The target is a tyrosine specific protein phosphatases domain-containing protein from Gallionellaceae.

Target sequence: MPLKNVMFTGREQAESRHGWPDWAIISITEPDYYPANLQPGWHSVLRLEFDDIVETRDPYVLFTHQQARVIIEFVRECHIRSCEGILVHCKAGVSRSAAVAKWISEKHHLAFPAGYDLYNRHVYAVLRDEYMLG

Starting minibinder sequence: QTRKERIRRLKEIFKNFMFQQFGGADEFAEALDDVDDDDEDKERFQEEFFDAFFALYERRRRQ

A model of the two together, with the target as the first chain:
């Protein structure tokens, strides 16, 4: 069964829900912050740490091509294992998680809120570029 | 663009998305309209949207 759904949300929303056994979750937090307290039941969990920035700015951590490769492989595995959906969360559910969800929606031809433009442009561009380079 | 205008635009974007996903789910779209246009908290608006989406999605799964 192909991947059918992607959604983005904030940390509190992600923590408040039981995992759905056919949905995976990508959890994005700031470096050196405690991990999201996710409930059990998710099909699979990917945890990443990077800040909501779009260019190098010390001491913040910019999203990297290595992290993009990790996301791309995780999503590929979810598709192969017939996950129905992927939930992506960050702190606010506005910028970082939206960029990842947007990329997933385009890769797998899934619905994404048309006209939503608050996503992190760097995260989106790095995912796009890393996927194209293989 | 003011925060109030941005919240209204987000409401429209997400209402259209809910219609595309679920069709005649107007009752959940109306719950989204109950979110205050107050420009203090766009995160709160998105939280209400996410609650509505997951509630409707969960209902469909139980069928």
């Amino acid at each position: 069964m192909p991947l059918k759904n992607v959604m983005f949300t904030g940390r509190e929303q992600a923590e408040s829900r039981h995992g759905w056994p056919d949905w995976a979750i990508i959890s994005i937090t700031e470096p050196d912050y405690y991990p999201a307290n996710l409930q059990p039941g998710w099909h699979s969990v990917l945890r990443l740490e990077f800040d909501d920035i779009v260019e190098t700015r010390d001491p913040y951590v910019l999203f990297t091509h290595q992290q993009a490769r990790v996301i791309i492989e995780f999503v590929r595995e979810c598709h192969i294992r017939s996950c129905e959906g992927i939930l992506v969360h960050c702190k606010a559910g506005v910028s970082r998680s939206a960029a990842v969800a947007k990329w997933i929606s385009e890769k797998h031809h899934l619905a994404f809120p048309a006209g939503y433009d608050l996503y992190n442009r760097h995260v989106y561009a790095v995912l796009r570029d890393e996927y194209m380079l293989g | 663009q003011t925060r109030k205008e941005r919240i209204r635009r987000l409401k429209e974007i997400f209402k259209n998305f809910m219609f595309q996903q679920f069709g005649g789910a107007d009752e959940f779209a109306e719950a989204l309209d109950d979110v205050d246009d107050d420009d203090e908290d766009k995160e709160r608006f998105q939280e209400e949207f996410f609650d509505a989406f997951f509630a409707l999605y969960e209902r469909r799964r139980r069928q």

All structures and binding outcomes here are computed predictions, and none has been checked by experiment.

## Charge at position 58

What does p.Glu58Arg do to the binder, given that Glu58, in its third helix, rests against the target's Trp20?

The mutant ranks about level with the starting design, which remains the reference. Arg58 also rests on Trp20, suggesting that this contact depends little on charge.

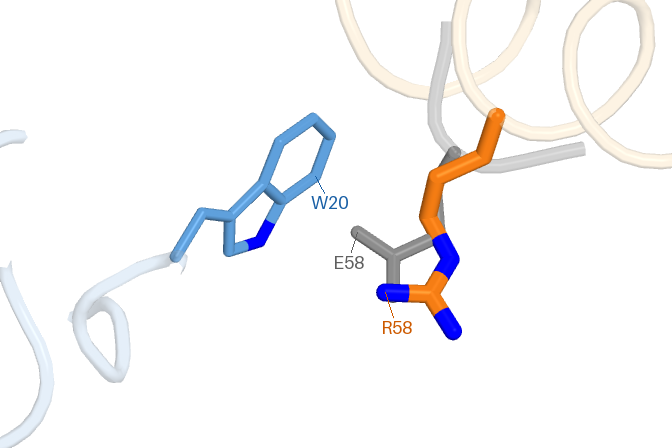
p.Glu58Arg beside Trp20, with the old side chain gray, the new one orange and target residues blue. The close-ups each come from a single predicted structure, whose polar contacts are dashed; the text counts only contacts that most of the models share.

## Positions 14, 43 and 47

Phe14, in the binder's first helix, packs against the target's Phe8, Pro113 and Tyr116. Glu43 meets target Ala92, while Glu47 touches target Gln13 near the like-charged Glu12. What follows from p.Phe14Glu + p.Glu43Ala + p.Glu47Asn?

The ranking hardly moves, and the reference stays. Glu14 only grazes Tyr116, while Ala43 and Asn47 keep their predecessors' packing partners. Relief of charge repulsion may offset the lost aromatic contacts.

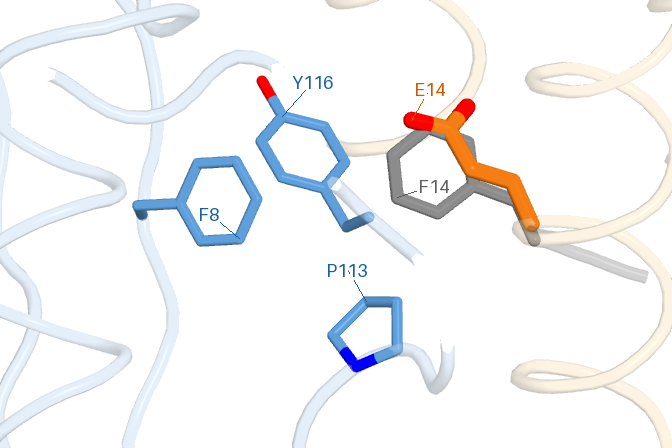
p.Phe14Glu with target Phe8, Pro113 and Tyr116.

## Tyrosine at 57

The binder's Tyr57 hydrogen-bonds to the target's Asn5, Trp23 and Glu84, and packs against Asn5, Trp20 and Trp23. How does p.Tyr57Leu fare?

It is predicted to improve binding and becomes the reference. Leu57 gives up the hydrogen bonds but still lies against both tryptophans. Nearby, binder Glu58 gains a salt bridge to target Arg17, and binder Arg61 settles on Trp20. A smaller nonpolar side chain may let this end of the helix seat better.

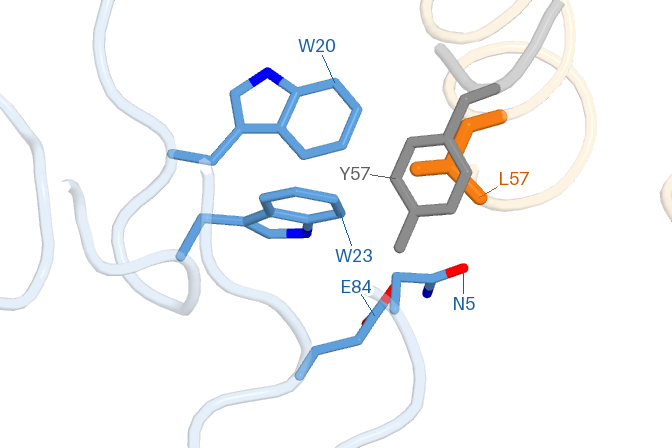
p.Tyr57Leu with target Asn5, Trp20, Trp23 and Glu84.

## Two phenylalanines

Binder Phe14 lies on the target's Pro113 and Tyr116, and Phe50 on its Thr9, Gln13, Arg17 and Leu87. What about p.Phe14Ala + p.Phe50Tyr?

This mutant ranks far lower and is discarded. No reliable bound arrangement emerges, so there are no new contacts to interpret, and neither mutation can be blamed alone.

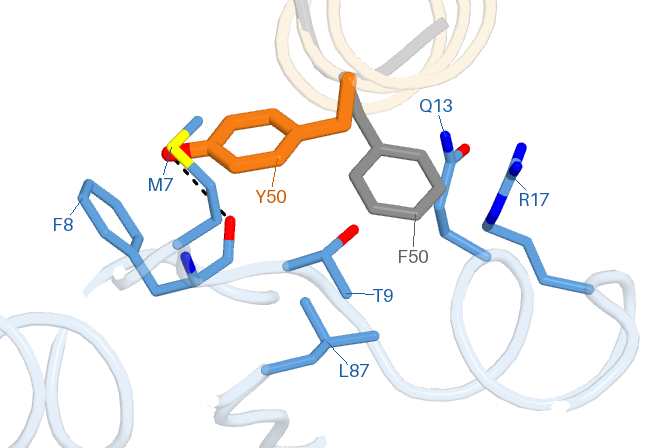
p.Phe50Tyr with target Thr9, Gln13, Arg17 and Leu87.

## Along the third helix

Binder Phe49 packs against target Met7, and Asp51 skims Gln13. Arg61 rests on the target's Trp20 and forms salt bridges with its Asp22 and Glu84. What happens with p.Phe49Met + p.Asp51Tyr + p.Arg61Leu?

The combination is predicted to impair binding severely, so the reference stands. The binder shifts: Met49 finds no lasting partner, Tyr51 meets Gln13, Leu61 meets Trp23, and Phe50 loses much of its packing. Leucine cannot pair with the target's acids, which plausibly contributes.

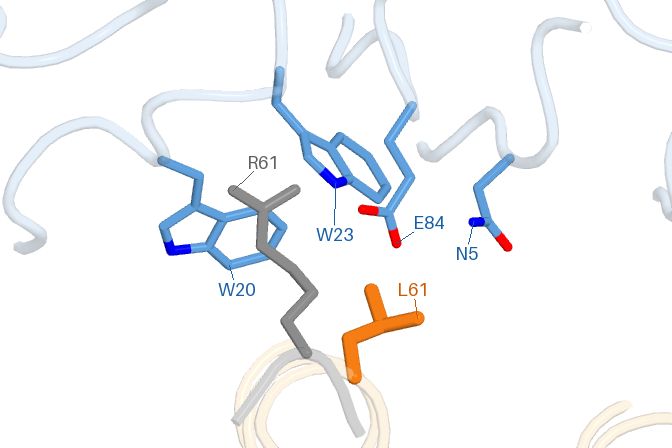
p.Arg61Leu with target Asn5, Trp20, Trp23 and Glu84, the old binder laid onto the new pose.

## Proline at 43

Glu43, early in the binder's third helix, only brushes the target's Ala92. What is the effect of p.Glu43Pro?

The mutant ranks higher and takes over as reference. Pro43 has no steady target partner, and the bridge from binder Glu58 to target Arg17 disappears, so contacts do not explain the gain. Proline often suits the first turn of a helix and may steady this one.

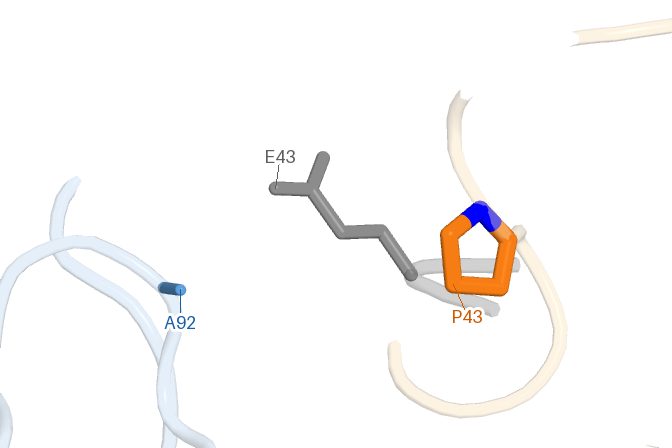
p.Glu43Pro beside target Ala92.

## Side-chain size at 50

The binder's Phe50 spans the target's Thr9, Gln13, Arg17 and Leu87. Where does p.Phe50Ser rank?

It comes out about even, and the reference is kept. Ser50 touches target Met7 and hydrogen-bonds to Thr9, while binder Gln46 packs against target Phe8 and Gly93. These contacts seem to compensate for the missing ring.

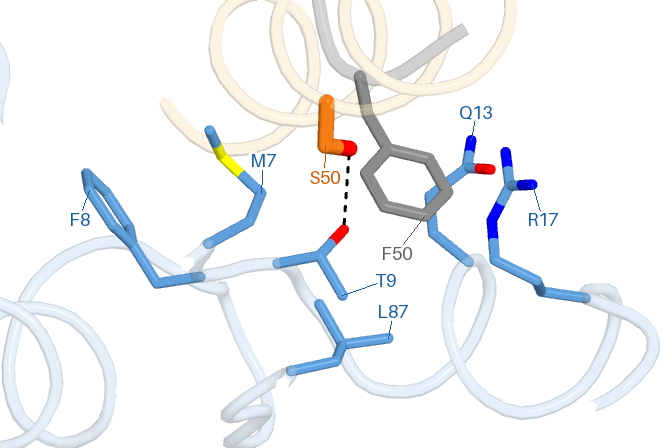
p.Phe50Ser with target Met7, Thr9, Gln13, Arg17 and Leu87.

## Positions 21 and 61

Binder Gln21 sits against target Ala111, while Arg61 packs on the target's Trp20 and Glu84 and pairs with the charges of Asp22 and Glu84. What does p.Gln21Val + p.Arg61Ile bring?

It brings a steep fall in rank and is dropped. Val21 scarcely reaches Ala111, and Ile61 scarcely reaches Glu84. Losing the salt bridges is again a likely cause, although the second mutation leaves room for doubt.

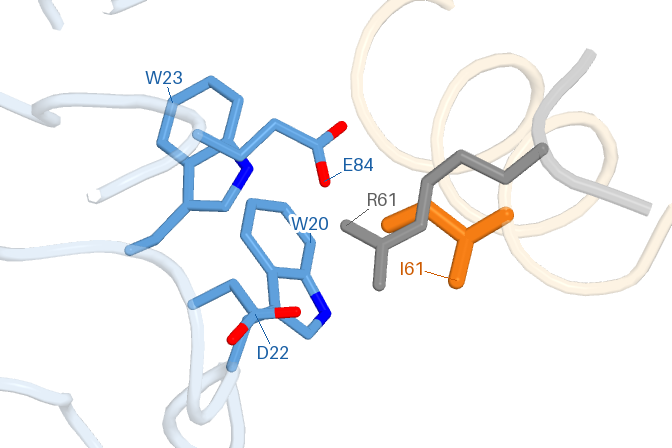
p.Arg61Ile with target Trp20, Asp22, Trp23 and Glu84.

## Acids at 34 and 47

Asp34, in the binder's second helix, has no steady target contact, and Glu47 just grazes the target's Gln13. How does p.Asp34Ala + p.Glu47Asp compare?

It is predicted to improve binding, and both mutations are carried forward. Ala34 stays clear of the target, and Asp47 still only grazes Gln13. Binder Phe50 exchanges target Leu87 for Met7 and Phe8, and its backbone hydrogen-bonds to Arg17. Any benefit looks indirect and cannot be assigned to either mutation.

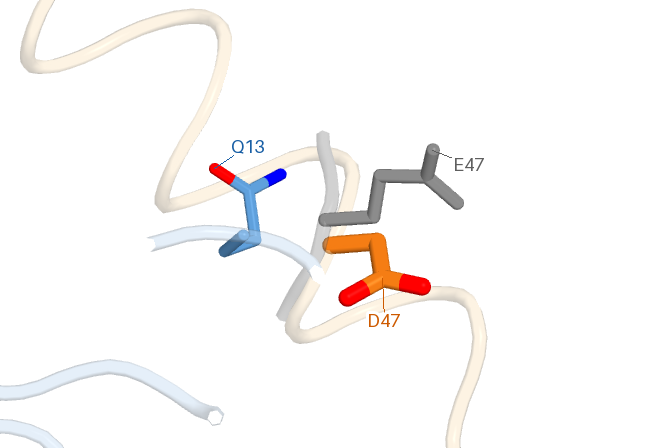
p.Glu47Asp beside target Gln13.

## Nonpolar residues at 49 and 57

Binder Phe49 contacts target Met7, and Leu57 contacts the target's Asn5, Trp20 and Trp23. What comes of p.Phe49Leu + p.Leu57Ile?

The mutant ranks lower and is set aside. Leu49 loses steady contact, and Ile57 keeps only Trp20. Reach and branching apparently matter as well as nonpolar character, though either mutation could be responsible.

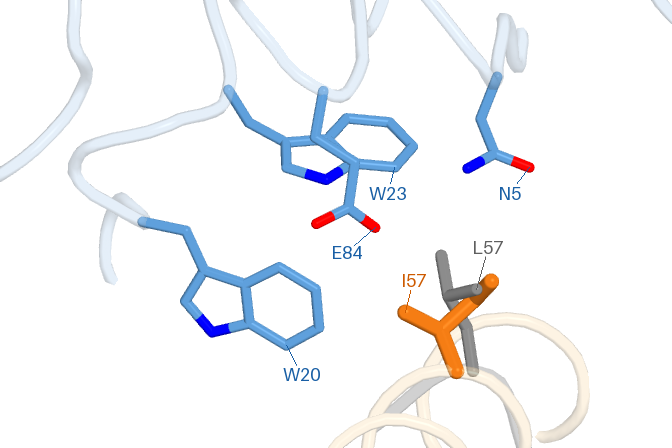
p.Leu57Ile with target Asn5, Trp20, Trp23 and Glu84.

## Alanine at 58

The binder's Glu58 currently touches only the target's Trp20. What does p.Glu58Ala change?

Predicted binding is much the same, so the reference holds. Ala58 still meets Trp20, which suggests that the base of the side chain supplies enough contact.

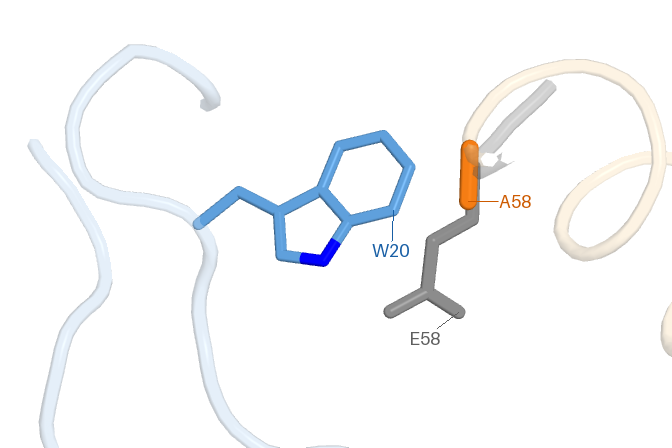
p.Glu58Ala beside target Trp20.

## A ring at 21

Binder Gln21 leans on the target's Ala111. What happens with p.Gln21Phe?

The rank is essentially unchanged, and Gln21 is retained. Phe21 leans on the same alanine and finds no further partner, so the ring seems to have little extra surface to cover.

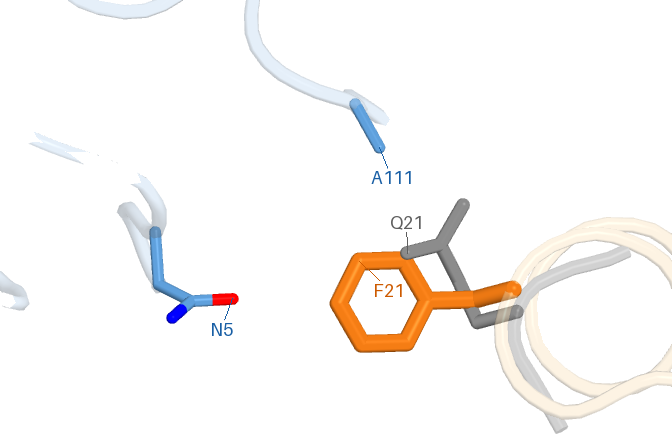
p.Gln21Phe with target Asn5 and Ala111.

## Rings at 14 and 47

Binder Phe14 packs against the target's Pro113 and Tyr116, while Asp47 lightly touches its Gln13. How does p.Phe14His + p.Asp47Tyr do?

It ranks far below the reference and goes no further. His14 keeps only Tyr116, Tyr47 packs on Gln13, and binder Asp51 loses a salt bridge to target Arg17. Since an earlier mutant tolerated glutamate at 14, the bulk of Tyr47 may share the responsibility.

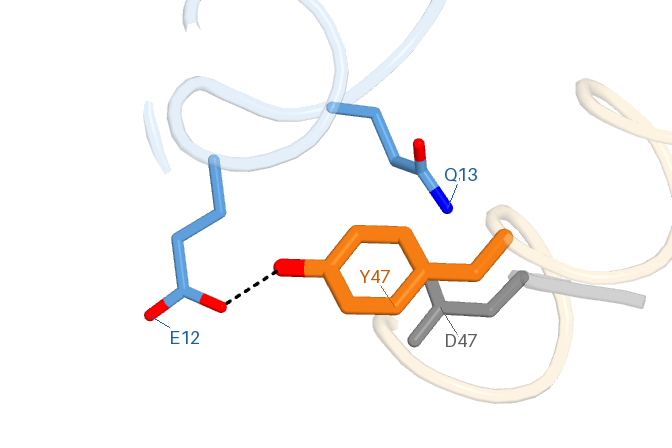
p.Asp47Tyr with target Glu12 and Gln13.

## Positions 9 and 14

The binder's Arg9 forms a salt bridge with target Asp117, and Phe14 covers target Pro113 and Tyr116. What results from p.Arg9Lys + p.Phe14Leu?

The pair is predicted to impair binding and is not kept. Lys9 holds no steady contact despite its positive charge, and Leu14 reaches only Pro113. Arginine's longer reach and broad charged tip may suit Asp117 better, but the two losses cannot be separated.

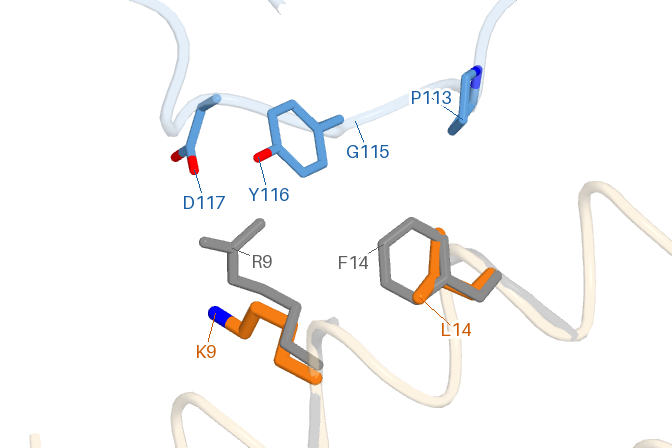
p.Arg9Lys + p.Phe14Leu with target Pro113, Gly115, Tyr116 and Asp117.

## Positions 17 and 42

Binder Phe17 nestles among the target's Met7, Ala111, Phe112 and Pro113, and Lys42 forms a salt bridge with target Glu12. What about p.Phe17Tyr + p.Lys42Ala?

This mutant ranks higher and becomes the reference. Tyr17 keeps the same partners, Ala42 has no steady contact, and binder Arg44 gains a hydrogen bond to the backbone of target Ala92. The salt bridge appears dispensable, though which mutation helps is unresolved.

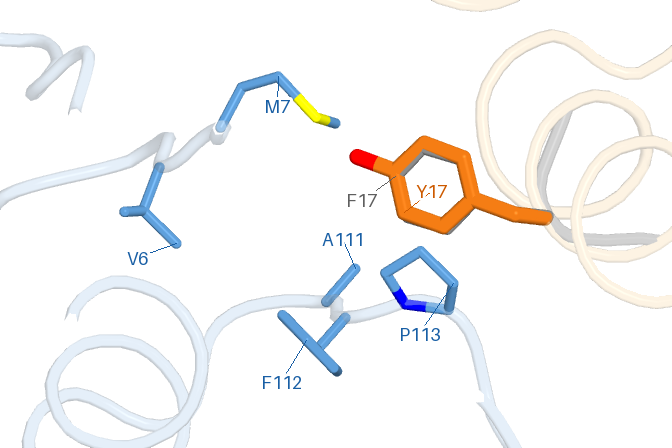
p.Phe17Tyr with target Met7, Ala111, Phe112 and Pro113.

## Positions 46, 47 and 50

Binder Gln46 skims target Val94, Asp47 skims Gln13, and Phe50 packs against the target's Phe8, Thr9 and Gln13. Where does p.Gln46Val + p.Asp47Ala + p.Phe50Ser land?

It lands higher, and all three mutations enter the reference. Val46 packs against Phe8, Gly93 and Val94, and Ala47 against Gln13. Ser50 touches Met7 and hydrogen-bonds to Thr9. The binder's Ala42 and Pro43 now reach Val94, with Pro43 also on Ala92. Smaller side chains probably let the helix approach this target loop more closely. Serine alone made little difference earlier, so the gain may need its companions.

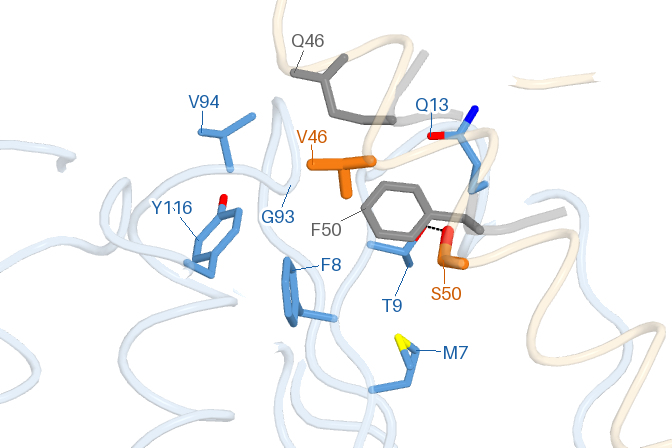
p.Gln46Val + p.Phe50Ser with target Met7, Phe8, Thr9, Gly93 and Val94.

## Positions 50 and 61

Binder Ser50 touches target Met7 and hydrogen-bonds to Thr9, while Arg61 rests on target Trp20 and bridges to Asp22 and Glu84. What does p.Ser50Pro + p.Arg61His do?

Predicted binding is greatly impaired, and the reference stays. Pro50 keeps the packing without the hydrogen bond, His61 has only a hydrogen bond to Glu84, and binder Ala42 and Pro43 leave the target loop. A mid-helix proline may distort the backbone, and mostly neutral histidine is a poor substitute for arginine's charge. Either could account for the drop.

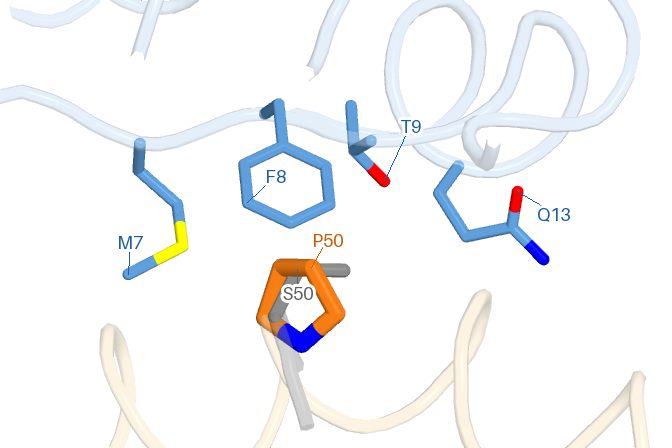
p.Ser50Pro with target Met7, Phe8, Thr9 and Gln13.

## The second helix

The binder's Phe28 makes no steady contact with the target. What is the result of p.Phe28Leu?

The mutant ranks far lower and is rejected. Leu28 also stays off the target, yet contacts shift elsewhere: binder Val46 loses target Val94, and Phe49 loses target Phe8, while the first helix gains some packing. Phe28 may support the core that positions the binding helices, something the interface contacts cannot confirm.

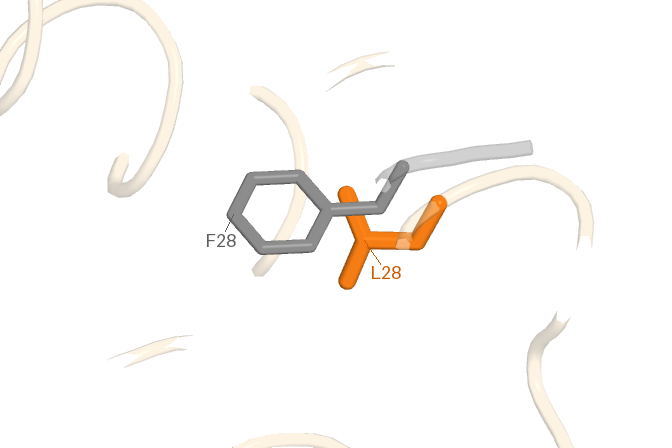
p.Phe28Leu, with no target residue close enough to be drawn.

## Glutamate at 58

In the present reference, binder Glu58 both rests on target Trp20 and forms a salt bridge with Arg17. How does p.Glu58Ala fare in this setting?

It ranks about the same, and Glu58 stays. Ala58 keeps Trp20 and gives up the bridge, which therefore seems to add little.

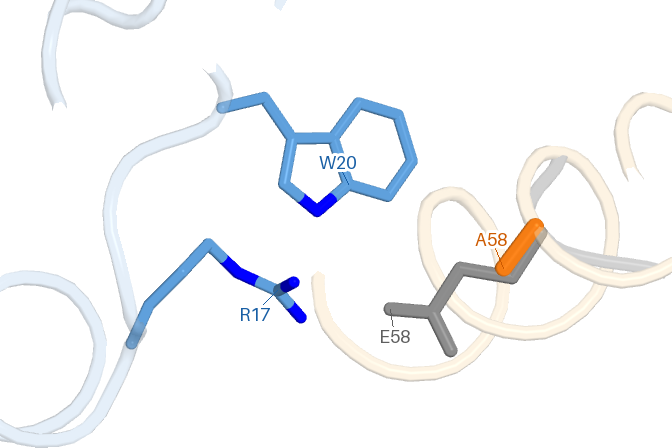
p.Glu58Ala with target Arg17 and Trp20.

## What the target wants

The best design carries p.Phe17Tyr + p.Asp34Ala + p.Lys42Ala + p.Glu43Pro + p.Gln46Val + p.Glu47Ala + p.Phe50Ser + p.Tyr57Leu. It ranks far above the start, with a confidently predicted interface.

Final sequence: QTRKERIRRLKEIFKNYMFQQFGGADEFAEALDAVDDDDEDAPRFVAEFSDAFFALLERRRRQ

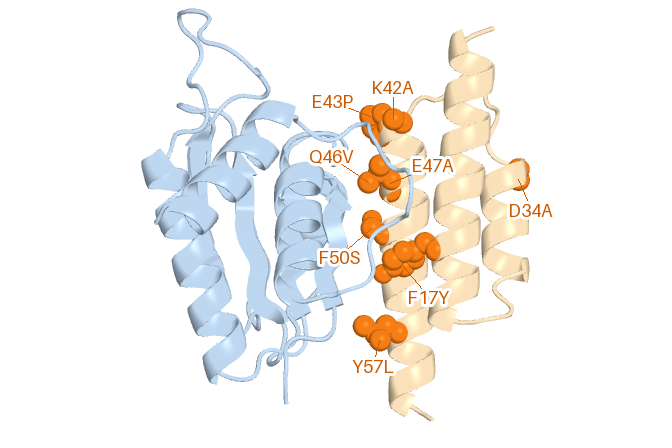
The final complex, with the target pale blue, the binder pale orange and side chains that differ from the start as orange spheres.

The predictions favor a first helix that lays Leu10, Ile13, Phe14 and an aromatic residue at 17 along the target's loop from Ala111 to Tyr116, with binder Arg9 reaching target Asp117.

On the third helix, they favor compact residues: Ala42, Pro43 and Val46 against the target loop from Ala92 to Val94, Ala47 against target Gln13, and Ser50 hydrogen-bonded to target Thr9. Farther along, the binder's Phe49, Phe53 and Phe54 cover target Met7, though the last two were never varied. Leucine at 57 suits the target's Trp20 and Trp23, and arginine at 61 matches its Asp22 and Glu84. Position 58 tolerates acidic, basic or small side chains, and 21 accepts glutamine or phenylalanine.

The predictions discourage replacing Arg61 or Phe49, placing proline at 50, and putting tyrosine at 47, 50 or 51, although each of these was tested only alongside other mutations. The clearest single warning is against shrinking the binder's Phe28 to leucine, even though it has no steady contact with the target.